# Designing a Minibinder Against the ATP Synthase Epsilon Chain

The target is the ATP synthase epsilon chain from Bacillota, a small subunit of the enzyme's rotary stalk. The binder is a 70-residue minibinder.

Target sequence: MPEKPQTKRIWLEVVTPSKLELRKEVEYVVVPTIDGIIGILPGHIRLMTPLATGVLRYKIDNQDYYMAVSEGYLEVTPHKVIVLAEAADLPEEIDVQQALAEKRKAEAEMYKPFSQNMEIALSRAISKLEVARKTGQKIE

Starting binder sequence: QNPYKATFELPNGKTVEVELSNGVLTITRKDGKPFTKEEFEYFKEHFEPSKRYKAELSKDKKTITIRRIR

The predicted pose of the binder on its target:
Amino acid sequence: MPEKPQTKRIWLEVVTPSKLELRKEVEYVVVPTIDGIIGILPGHIRLMTPLATGVLRYKIDNQDYYMAVSEGYLEVTPHKVIVLAEAADLPEEIDVQQALAEKRKAEAEMYKPFSQNMEIALSRAISKLEVARKTGQKIE
Amino acid sequence: QNPYKATFELPNGKTVEVELSNGVLTITRKDGKPFTKEEFEYFKEHFEPSKRYKAELSKDKKTITIRRIR
């Protein structure tokens, strides 16, 4: 008896304290976690782990989409992926000039006693710029 | 509804609401009932082995919080 390939989708929800940023059925999602970047397909076993600041990627109809996410929390079930982030930015929400200024500010403070807030701010700015680059915005 | 709370289903079929604020994850049952010991242990087992997070259950057993400790 041949095994029938299954075409499946999984729900992706991206949530911040203030709103639901995204809710879509996707073919897969690639998520930054504190232990590395993981890929999640439909039917994935249950997983709960902290989210890292970075770039979230998802696929719909053979097209990749991107968004920037800050630190937070990832919950996975076989049918749903929930990304809880302190901040999340869709490509159209990213102001490239503001993100460049944020990056420069964080870099300039490297000469002072280093703090975790500065590292987080730099990582957020870099993530926004990478999303902008991946979605066709020019960054110089 | 503001603030938005995400929901997800535990392995035992119960639905919880989750909320993130200032690095603290807050978890409550949607039915408003206290968590069982087994439900609390489920969350502890997912977060505390990393040694980066602490799970706490409130005195009324209705709220679980997850906090970063390093």
């Amino acid at each position: 008896m041949p095994e029938k390939p299954q075409t499946k989708r999984i729900w992706l929800e991206v949530v911040t304290p203030s709103k639901l940023e995204l809710r879509k059925e996707v073919e897969y999602v690639v998520v930054p976690t504190i232990d590395g970047i993981i890929g999640i397909l439909p039917g994935h076993i249950r997983l709960m782990t902290p989210l890292a600041t970075g770039v979230l990627r998802y696929k719909i109809d053979n097209q990749d989409y991107y968004m920037a996410v800050s630190e937070g929390y990832l919950e996975v079930t076989p049918h749903k992926v929930i990304v809880l982030a302190e901040a999340a930015d869709l490509p159209e929400e990213i102001d490239v000039q503001q993100a460049l200024a944020e990056k420069r500010k964080a870099e300039a403070e490297m000469y002072k006693p280093f703090s975790q807030n500065m590292e987080i701010a730099l990582s957020r700015a870099i993530s926004k710029l990478e999303v902008a680059r991946k979605t066709g915005q020019k960054i110089e | 509804q503001n603030p938005y709370k995400a929901t997800f289903e535990l392995p035992n079929g119960k639905t919880v609401e989750v909320e993130l604020s200032n690095g603290v994850l807050t978890i409550t049952r949607k039915d408003g009932k206290p968590f069982t010991k087994e439900e609390f242990e489920y969350f502890k087992e997912h977060f505390e082995p990393s040694k980066r997070y602490k799970a706490e259950l409130s005195k009324d057993k209705k709220t679980i919080t997850i906090r970063r400790i390093r």

The site is mostly a strand surface. Target residues M48, P50, Y73, I82 and L84 offer greasy and aromatic contacts, while R46, E75, K80 and E86 add charge among and around them. The starting binder lays Y4, F8, L20 and L25 across this surface, along with F43, H46 and F47 from its helix and Y53 from a later strand. The backbones of E9, N22 and G23 add hydrogen bonds. Every structure and every effect on binding described here is computed, and none has been tested in the laboratory.

Each variant below is built on the running best, meaning the best design found up to that point.

1. What happens if a helix phenylalanine gains a hydroxyl group? The change is F43Y, and F43 packs against the target's M48. It is predicted to be helpful, so Y43 is carried forward. The tyrosine still packs on M48, so the listed contacts don't explain the gain. One possibility is that the polar hydroxyl suits the edge of the interface better than a bare ring.

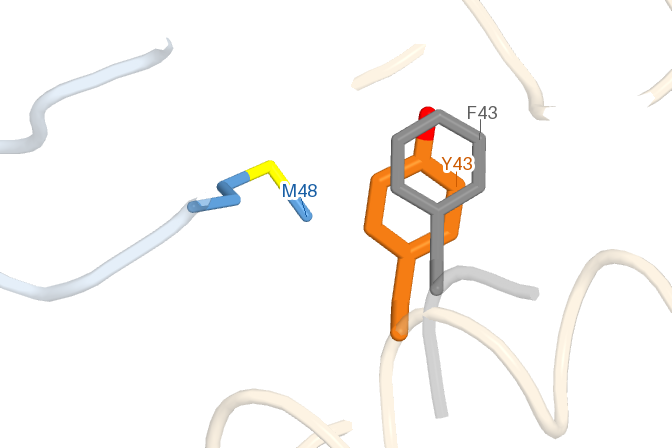
F43Y beside target residue M48, with the old side chain in gray, the new one in orange and the target in blue. Here and below, any dashes link polar atoms that lie close in one sampled model; a bond that most other predictions lack is treated as absent in the text.

2. Can a positive charge serve in the middle of the first strand? F8 packs on target residues M48, E75 and I82, and the change is F8R. The predicted effect is negative, and F8 stays. R8 does form a salt bridge with E75 and still reaches I82, but it leaves M48, and the neighboring E9 loses a backbone hydrogen bond to E75. Perhaps one salt bridge doesn't repay placing a charge where a greasy side chain sat.

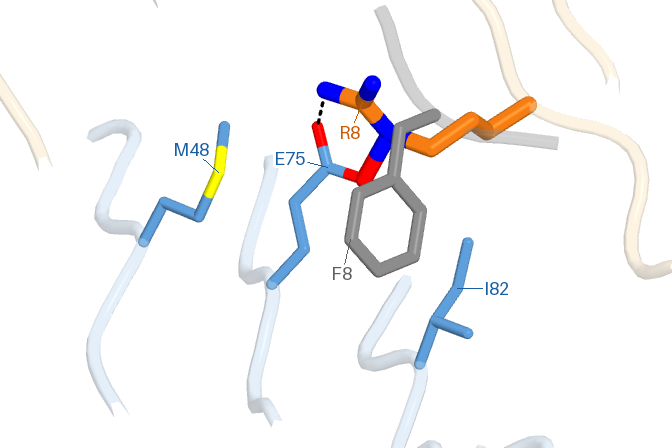
F8R with target residues M48, E75 and I82.

3. How does the interface respond to four changes at once: Y4Q, F8Y, Y42M and R68N? In the running best, F8 packs on M48, E75 and I82. The other three make only light contact: Y4 with the stretch from V15 to K19, Y42 with M48, and R68 with E71, Q116 and I120. The combination is computed to be strongly unfavorable, and the running best stands. The model no longer places this binder reliably, so there are no new contacts to read, and the blame can't be assigned to any one change.

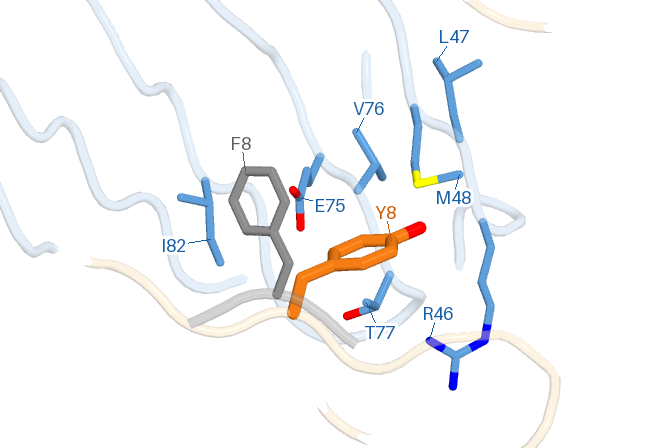
F8Y, one of the four changes, near target residues M48, E75 and I82.

4. Does Y42 matter by itself? It touches M48 only lightly, and Y42S trims it to a small polar side chain. Binding is predicted to be badly impaired, and Y42 is kept. Once again the model finds no dependable placement for the binder. Serine gives up the whole aromatic ring, which may be the cause, though so light a contact hardly accounts for so large a loss.

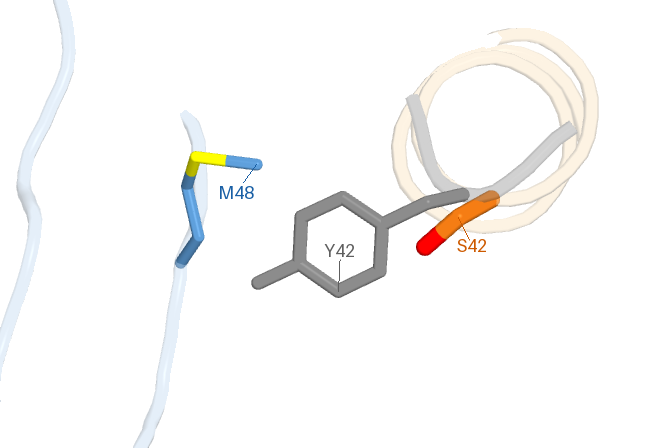
Y42S near target residue M48, with the variant laid onto the earlier design's pose.

5. What if position 8 stays greasy but loses its ring? F8M replaces the phenylalanine that packs on M48, E75 and I82. The modelled interface improves, and M8 joins the running best. M8 packs on E75, T77 and I82. Nearby, A6 now packs on I82, and the backbones of T7 and E9 hydrogen-bond to K80 and R46. In exchange, E9 loses its salt bridge with R46 and its backbone hydrogen bond to E75. Methionine's flexible, uncharged chain probably suits this mixed patch.

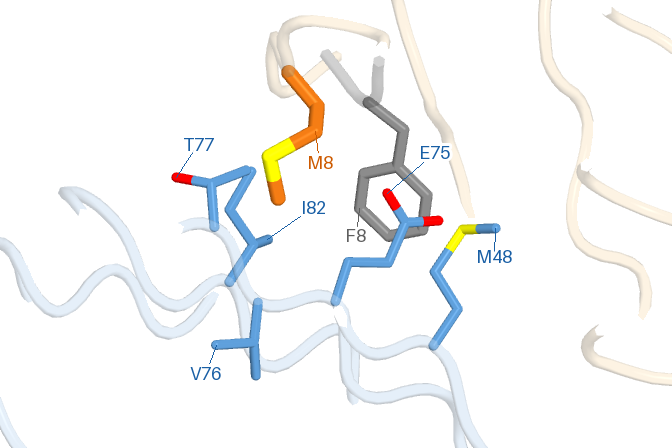
F8M with target residues M48, E75, T77 and I82.

6. Could the third strand take a charge while the helix takes on more grease? This variant pairs L25R with H46L. L25 packs on the target's Y73 and L84, and H46 on its L47 and M48. The predicted effect is strongly negative, and neither change is kept. The binder has no trustworthy pose in the model. A charge set against Y73 and L84 is a natural suspect, but the pair was never separated.

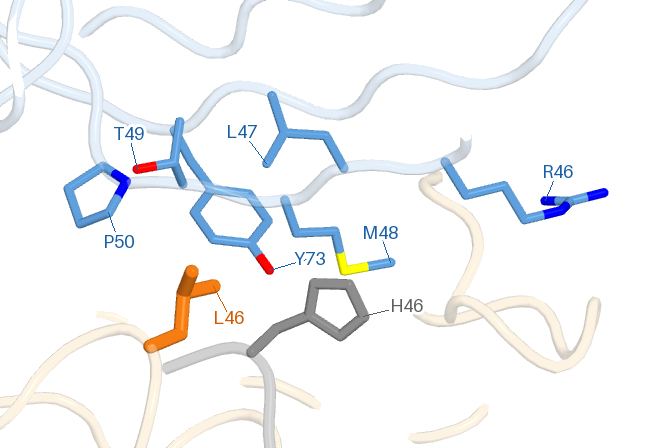
H46L, one of the two changes, near target residues L47, M48 and Y73.

7. Is there room for bulk in several places? A6L, L20F and G23V all add size, while Y43N swaps a ring for a small polar group. Before the changes, A6 packs on I82, L20 on Y73, L84, A85 and E86, and Y43 on M48, while the backbone of G23 hydrogen-bonds to Y73 and E86. Together the four are predicted to be very harmful, so the running best is unchanged. No confident placement survives, and the result can't say which change matters most.

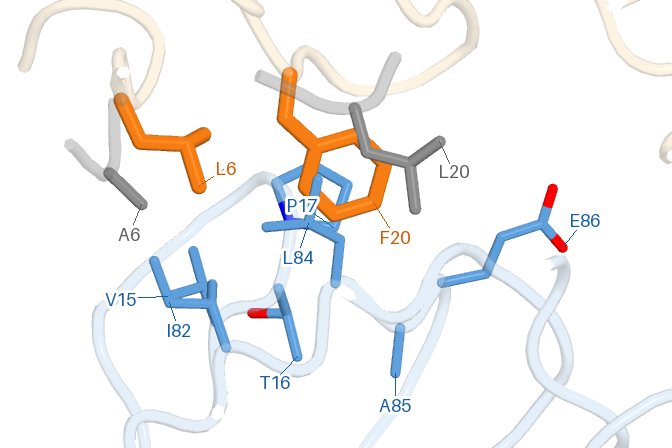
L20F and A6L near target residues V15, I82, L84, A85 and E86.

8. Can two rings facing the same patch give way to slimmer side chains? F47 packs on M48, T49, P50 and Y73, and Y53 on P50 and Y73. The changes are F47M and Y53L. Together they are computed to be favorable, and both are carried forward. M47 keeps only a light touch on M48, while L53 packs on M48, T49, P50 and Y73. Around them, M8 reaches K80, L25 reaches M48, and Y42 trades its packing on M48 for a hydrogen bond to R46; I66 loses Y73. Both new side chains remain greasy, which fits the patch, but their shares of the gain are unknown.

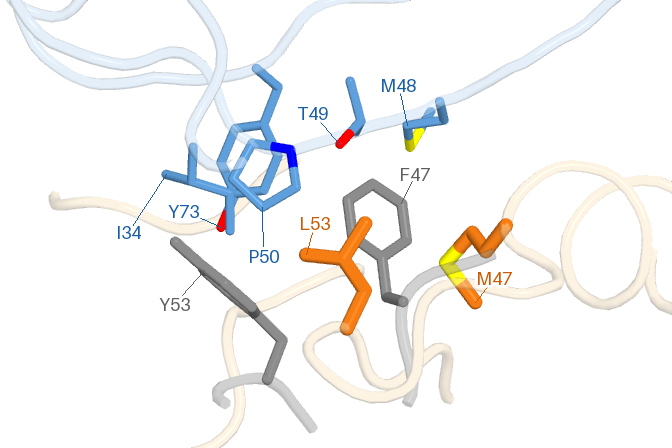
Y53L and F47M around target residues M48, T49, P50 and Y73.

9. Does a residue with no steady target contact still count? P49 sits in the loop after the helix, and P49R gives it a long, charged side chain. The variant is predicted to be harmful, and P49 remains. R49 finds no steady contact either. The differences lie nearby, where H46 loses a backbone-to-backbone hydrogen bond with M48 and L53 no longer packs on M48. The effect therefore looks indirect.

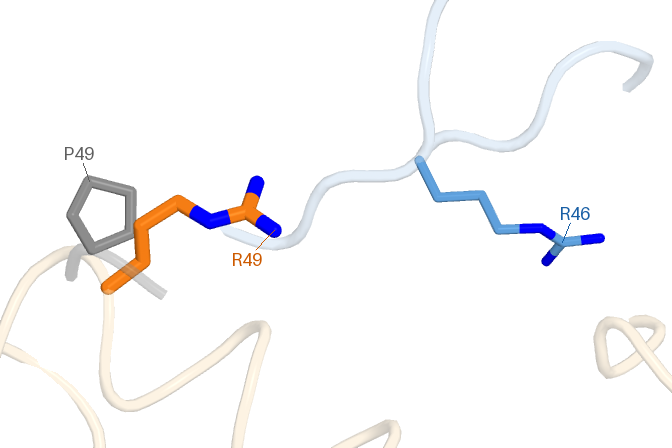
P49R, with target residue R46 the nearest one drawn.

10. What do four scattered changes do together? They are V18A, N22K, H46S and L53Y, the last restoring the starting tyrosine. V18 packs on L84, and N22 lightly touches E86. H46 packs on the target's R46 and shares a backbone-to-backbone hydrogen bond with M48, while L53 packs on M48, T49, P50 and Y73. The set is predicted to improve binding, and all four are carried forward. A18 and K22 make only light contact with L84 and E86, S46 packs on M48, and Y53 packs on I34, P50 and Y73. E9 regains its salt bridge with R46, and M47 now packs on T49 and P50. Against that, A6 loses I82, T7 its hydrogen bond to K80, and M8 its packing on T77. The gain belongs to the set, not to any one member.

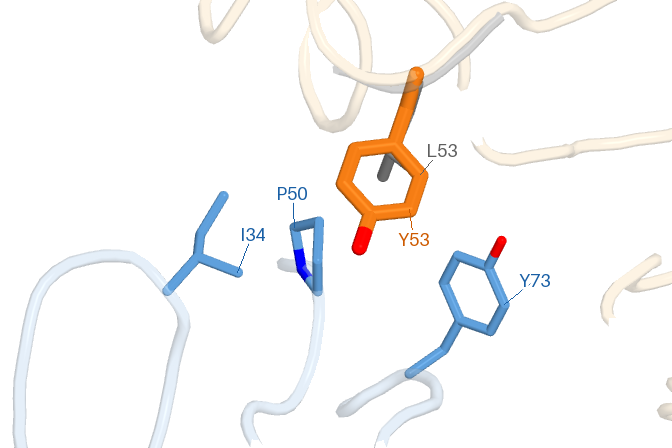
L53Y near target residues I34, P50 and Y73, with the old binder laid onto the new pose.

11. Would a slightly larger side chain fill space at position 6? A6 lightly touches V15, I82 and L84, and the change is A6V. The predicted effect is neutral, so A6 stays. V6 packs more fully on the same three residues, yet that brings no computed benefit, and the contacts don't show why.

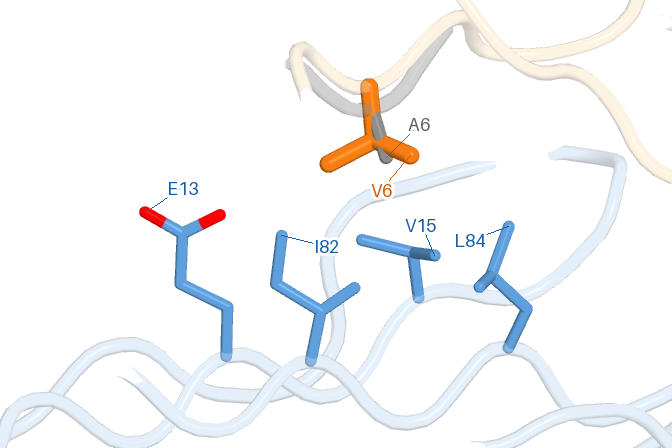
A6V with target residues V15, I82 and L84.

12. Can position 20 use a polar ring? L20Y is paired with V24H. L20 packs on Y73, L84, A85 and E86, while V24 lightly touches E86. The modelled interface deteriorates greatly, and both original residues stay. On paper Y20 gains, adding P17 and G72 to its packing and a hydrogen bond to E86, while H24 loses its light touch. The contacts don't explain the drop; the larger ring may simply fit poorly.

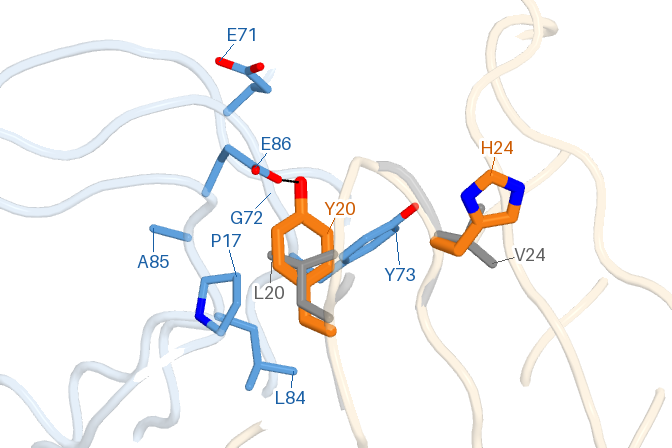
L20Y and V24H near target residues P17, Y73, L84, A85 and E86.

13. Does more surface at four contact positions help? The changes are M8F, L25Y, S46Q and M47W. M8 packs on E75 and I82, L25 on Y73 and L84, S46 on M48, and M47 on M48, T49, P50 and Y73. The predicted effect is strongly negative, and none is adopted. Even so, every old contact persists: F8 adds M48, Y25 adds packing and a hydrogen bond to E75, and Y42 packs on M48. Crowding from the added bulk is one plausible reason, but the contact list doesn't show it.

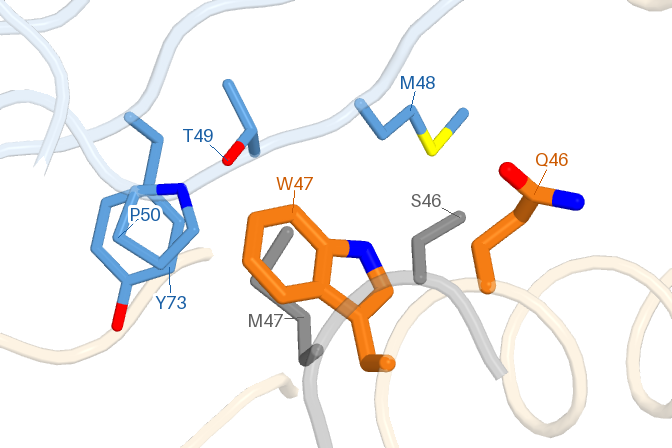
M47W and S46Q near target residues M48, T49, P50 and Y73.

14. What if both ends of the binder's contact surface change together? The variant carries Y4V, K22E, G23V and I66M. Y4 packs on V15, K19 and L20 of the target and shares a backbone-to-backbone hydrogen bond with P17. K22 lightly touches E86, G23's backbone hydrogen-bonds to E86, and I66 packs on Y73. The combination is computed to be highly unfavorable, and the running best holds. V4 still packs on V15, S18, K19 and L20, and M66 on Y73, but the hydrogen bonds to P17 and E86 are gone. E22 also sets a negative charge near E86, where repulsion may contribute, though the four effects can't be separated.

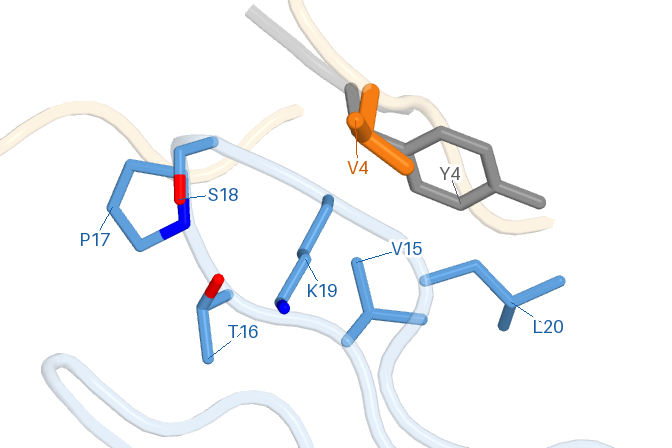
Y4V, one of the four changes, near target residues V15, P17, K19 and L20.

15. Does P49R behave the same way on the updated design? P49 still has no steady target contact. This time the change is predicted to be harmless, neither gaining nor losing, and P49 is retained. R49 also stays off the target, while A6 now packs on V15 and M8 on M48. Since the same change was predicted to hurt earlier, its effect seems to depend on the surrounding residues.

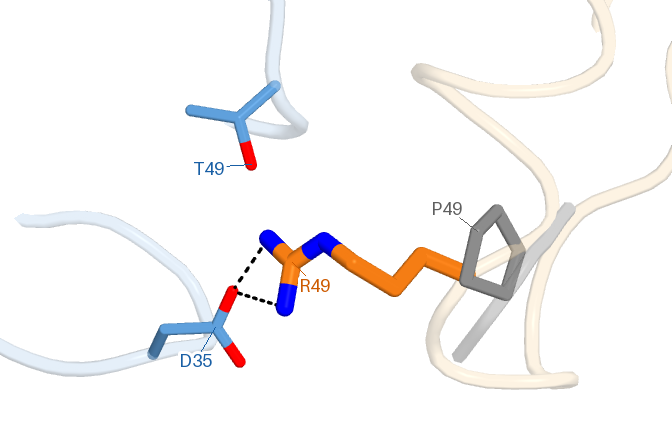
P49R, with target residues D35 and T49 drawn.

16. Can position 47 carry a negative charge? M47 packs on M48, T49, P50 and Y73, and the change is M47E. It is predicted to impair binding, so M47 stays. E47 has no steady target contact, and Y53 lets go of Y73. New contacts elsewhere, including a salt bridge from R52 to D35, don't make up for this in the prediction. A charged side chain is probably a poor partner for this largely greasy patch.

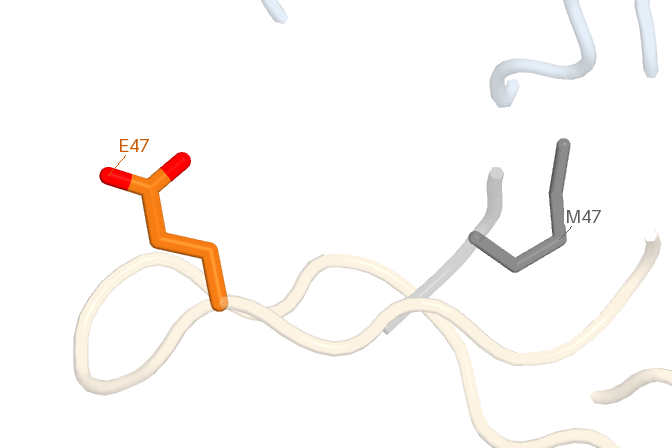
M47E, with the old binder laid onto the new pose and no target residue close enough to be drawn.

17. How does an all-phenylalanine set perform? L20F, L25F, Y42F and Y43F are made together. L20 packs on Y73, L84, A85 and E86, L25 on Y73 and L84, Y42 on the target's R46, and Y43 on M48. The set is predicted to be very harmful, and all four original residues remain. F20 loses Y73 and gains G72, F25 also adds G72, F42 moves to M48, and F43 moves from M48 to Y73. G23 loses its hydrogen bond to E86, M47 leaves M48, and Y53 leaves Y73. The rearrangement may reflect larger rings at positions 20 and 25, but lost hydroxyls could matter too.

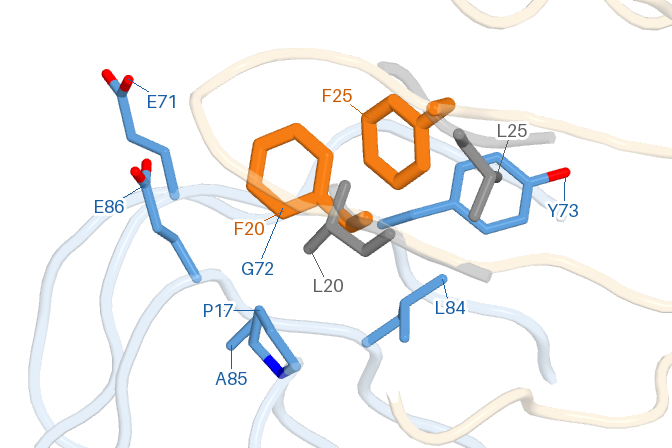
L20F and L25F near target residues G72, Y73, L84, A85 and E86.

18. Is the arginine at position 52 special, or will another positive charge do? R52 only grazes I34, and the change is R52K. The computed effect is negligible, so R52 stays. K52 makes no steady contact at all. Both side chains carry the same charge, and so little contact was at stake that a flat result is unsurprising.

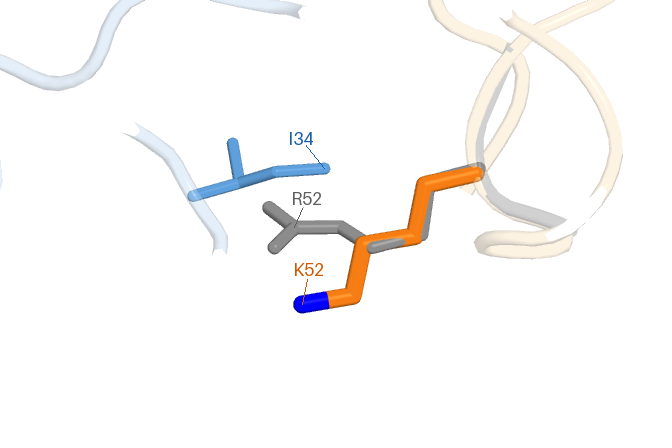
R52K near target residue I34.

The overall best is therefore the design from the tenth variant, which differs from the start by F8M, V18A, N22K, F43Y, H46S and F47M. It is predicted to bind far better than the starting design.

Final binder sequence: QNPYKATMELPNGKTVEAELSKGVLTITRKDGKPFTKEEFEYYKESMEPSKRYKAELSKDKKTITIRRIR

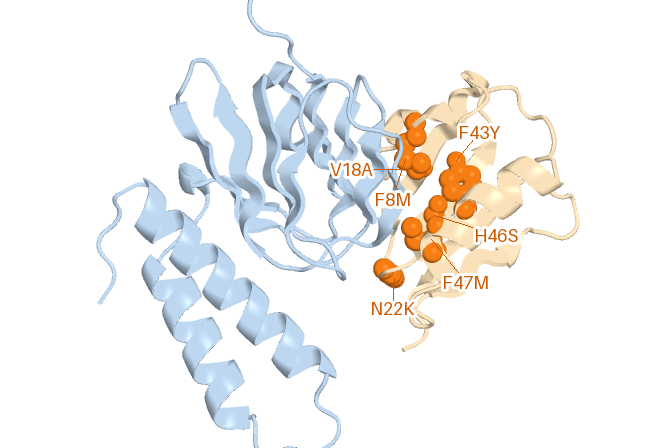
The whole final complex, with the target in pale blue, the binder in pale orange, and the side chains that differ from the start as orange spheres.

What does this target want from a binder? The predictions favor an uncharged, mostly greasy center with a few well-placed polar contacts. At position 8, methionine is favored over phenylalanine, and arginine is disfavored, even with a salt bridge to E75. At position 47, methionine works against M48, T49, P50 and Y73, while glutamate does not. Tyrosine serves at position 53, packing on I34, P50 and Y73, although leucine was also part of a favorable pair.

Leucines at positions 20 and 25 cover Y73 and L84. Every variant that replaced either one did far worse in the predictions, but always alongside other changes, so keeping them is a sensible default, not a proven rule. The same caution covers Y4, which packs on V15, K19 and L20, and G23, whose backbone bonds to E86.

On the helix, Y42 is the clearest position to protect, since changing it to serine alone was predicted to be severely damaging. Tyrosine is mildly better supported than phenylalanine at position 43, next to M48. Serine is acceptable at position 46, and E9 is worth keeping for its salt bridge and backbone hydrogen bond to R46.

The main things to avoid are charges in the greasy center and the assumption that more contact means better binding. Several bulky combinations kept or gained contacts and still did far worse in the predictions. Positions 6, 49 and 52 offer little to gain from the changes tried, and P49R shows that a result on one background may not carry over to the next.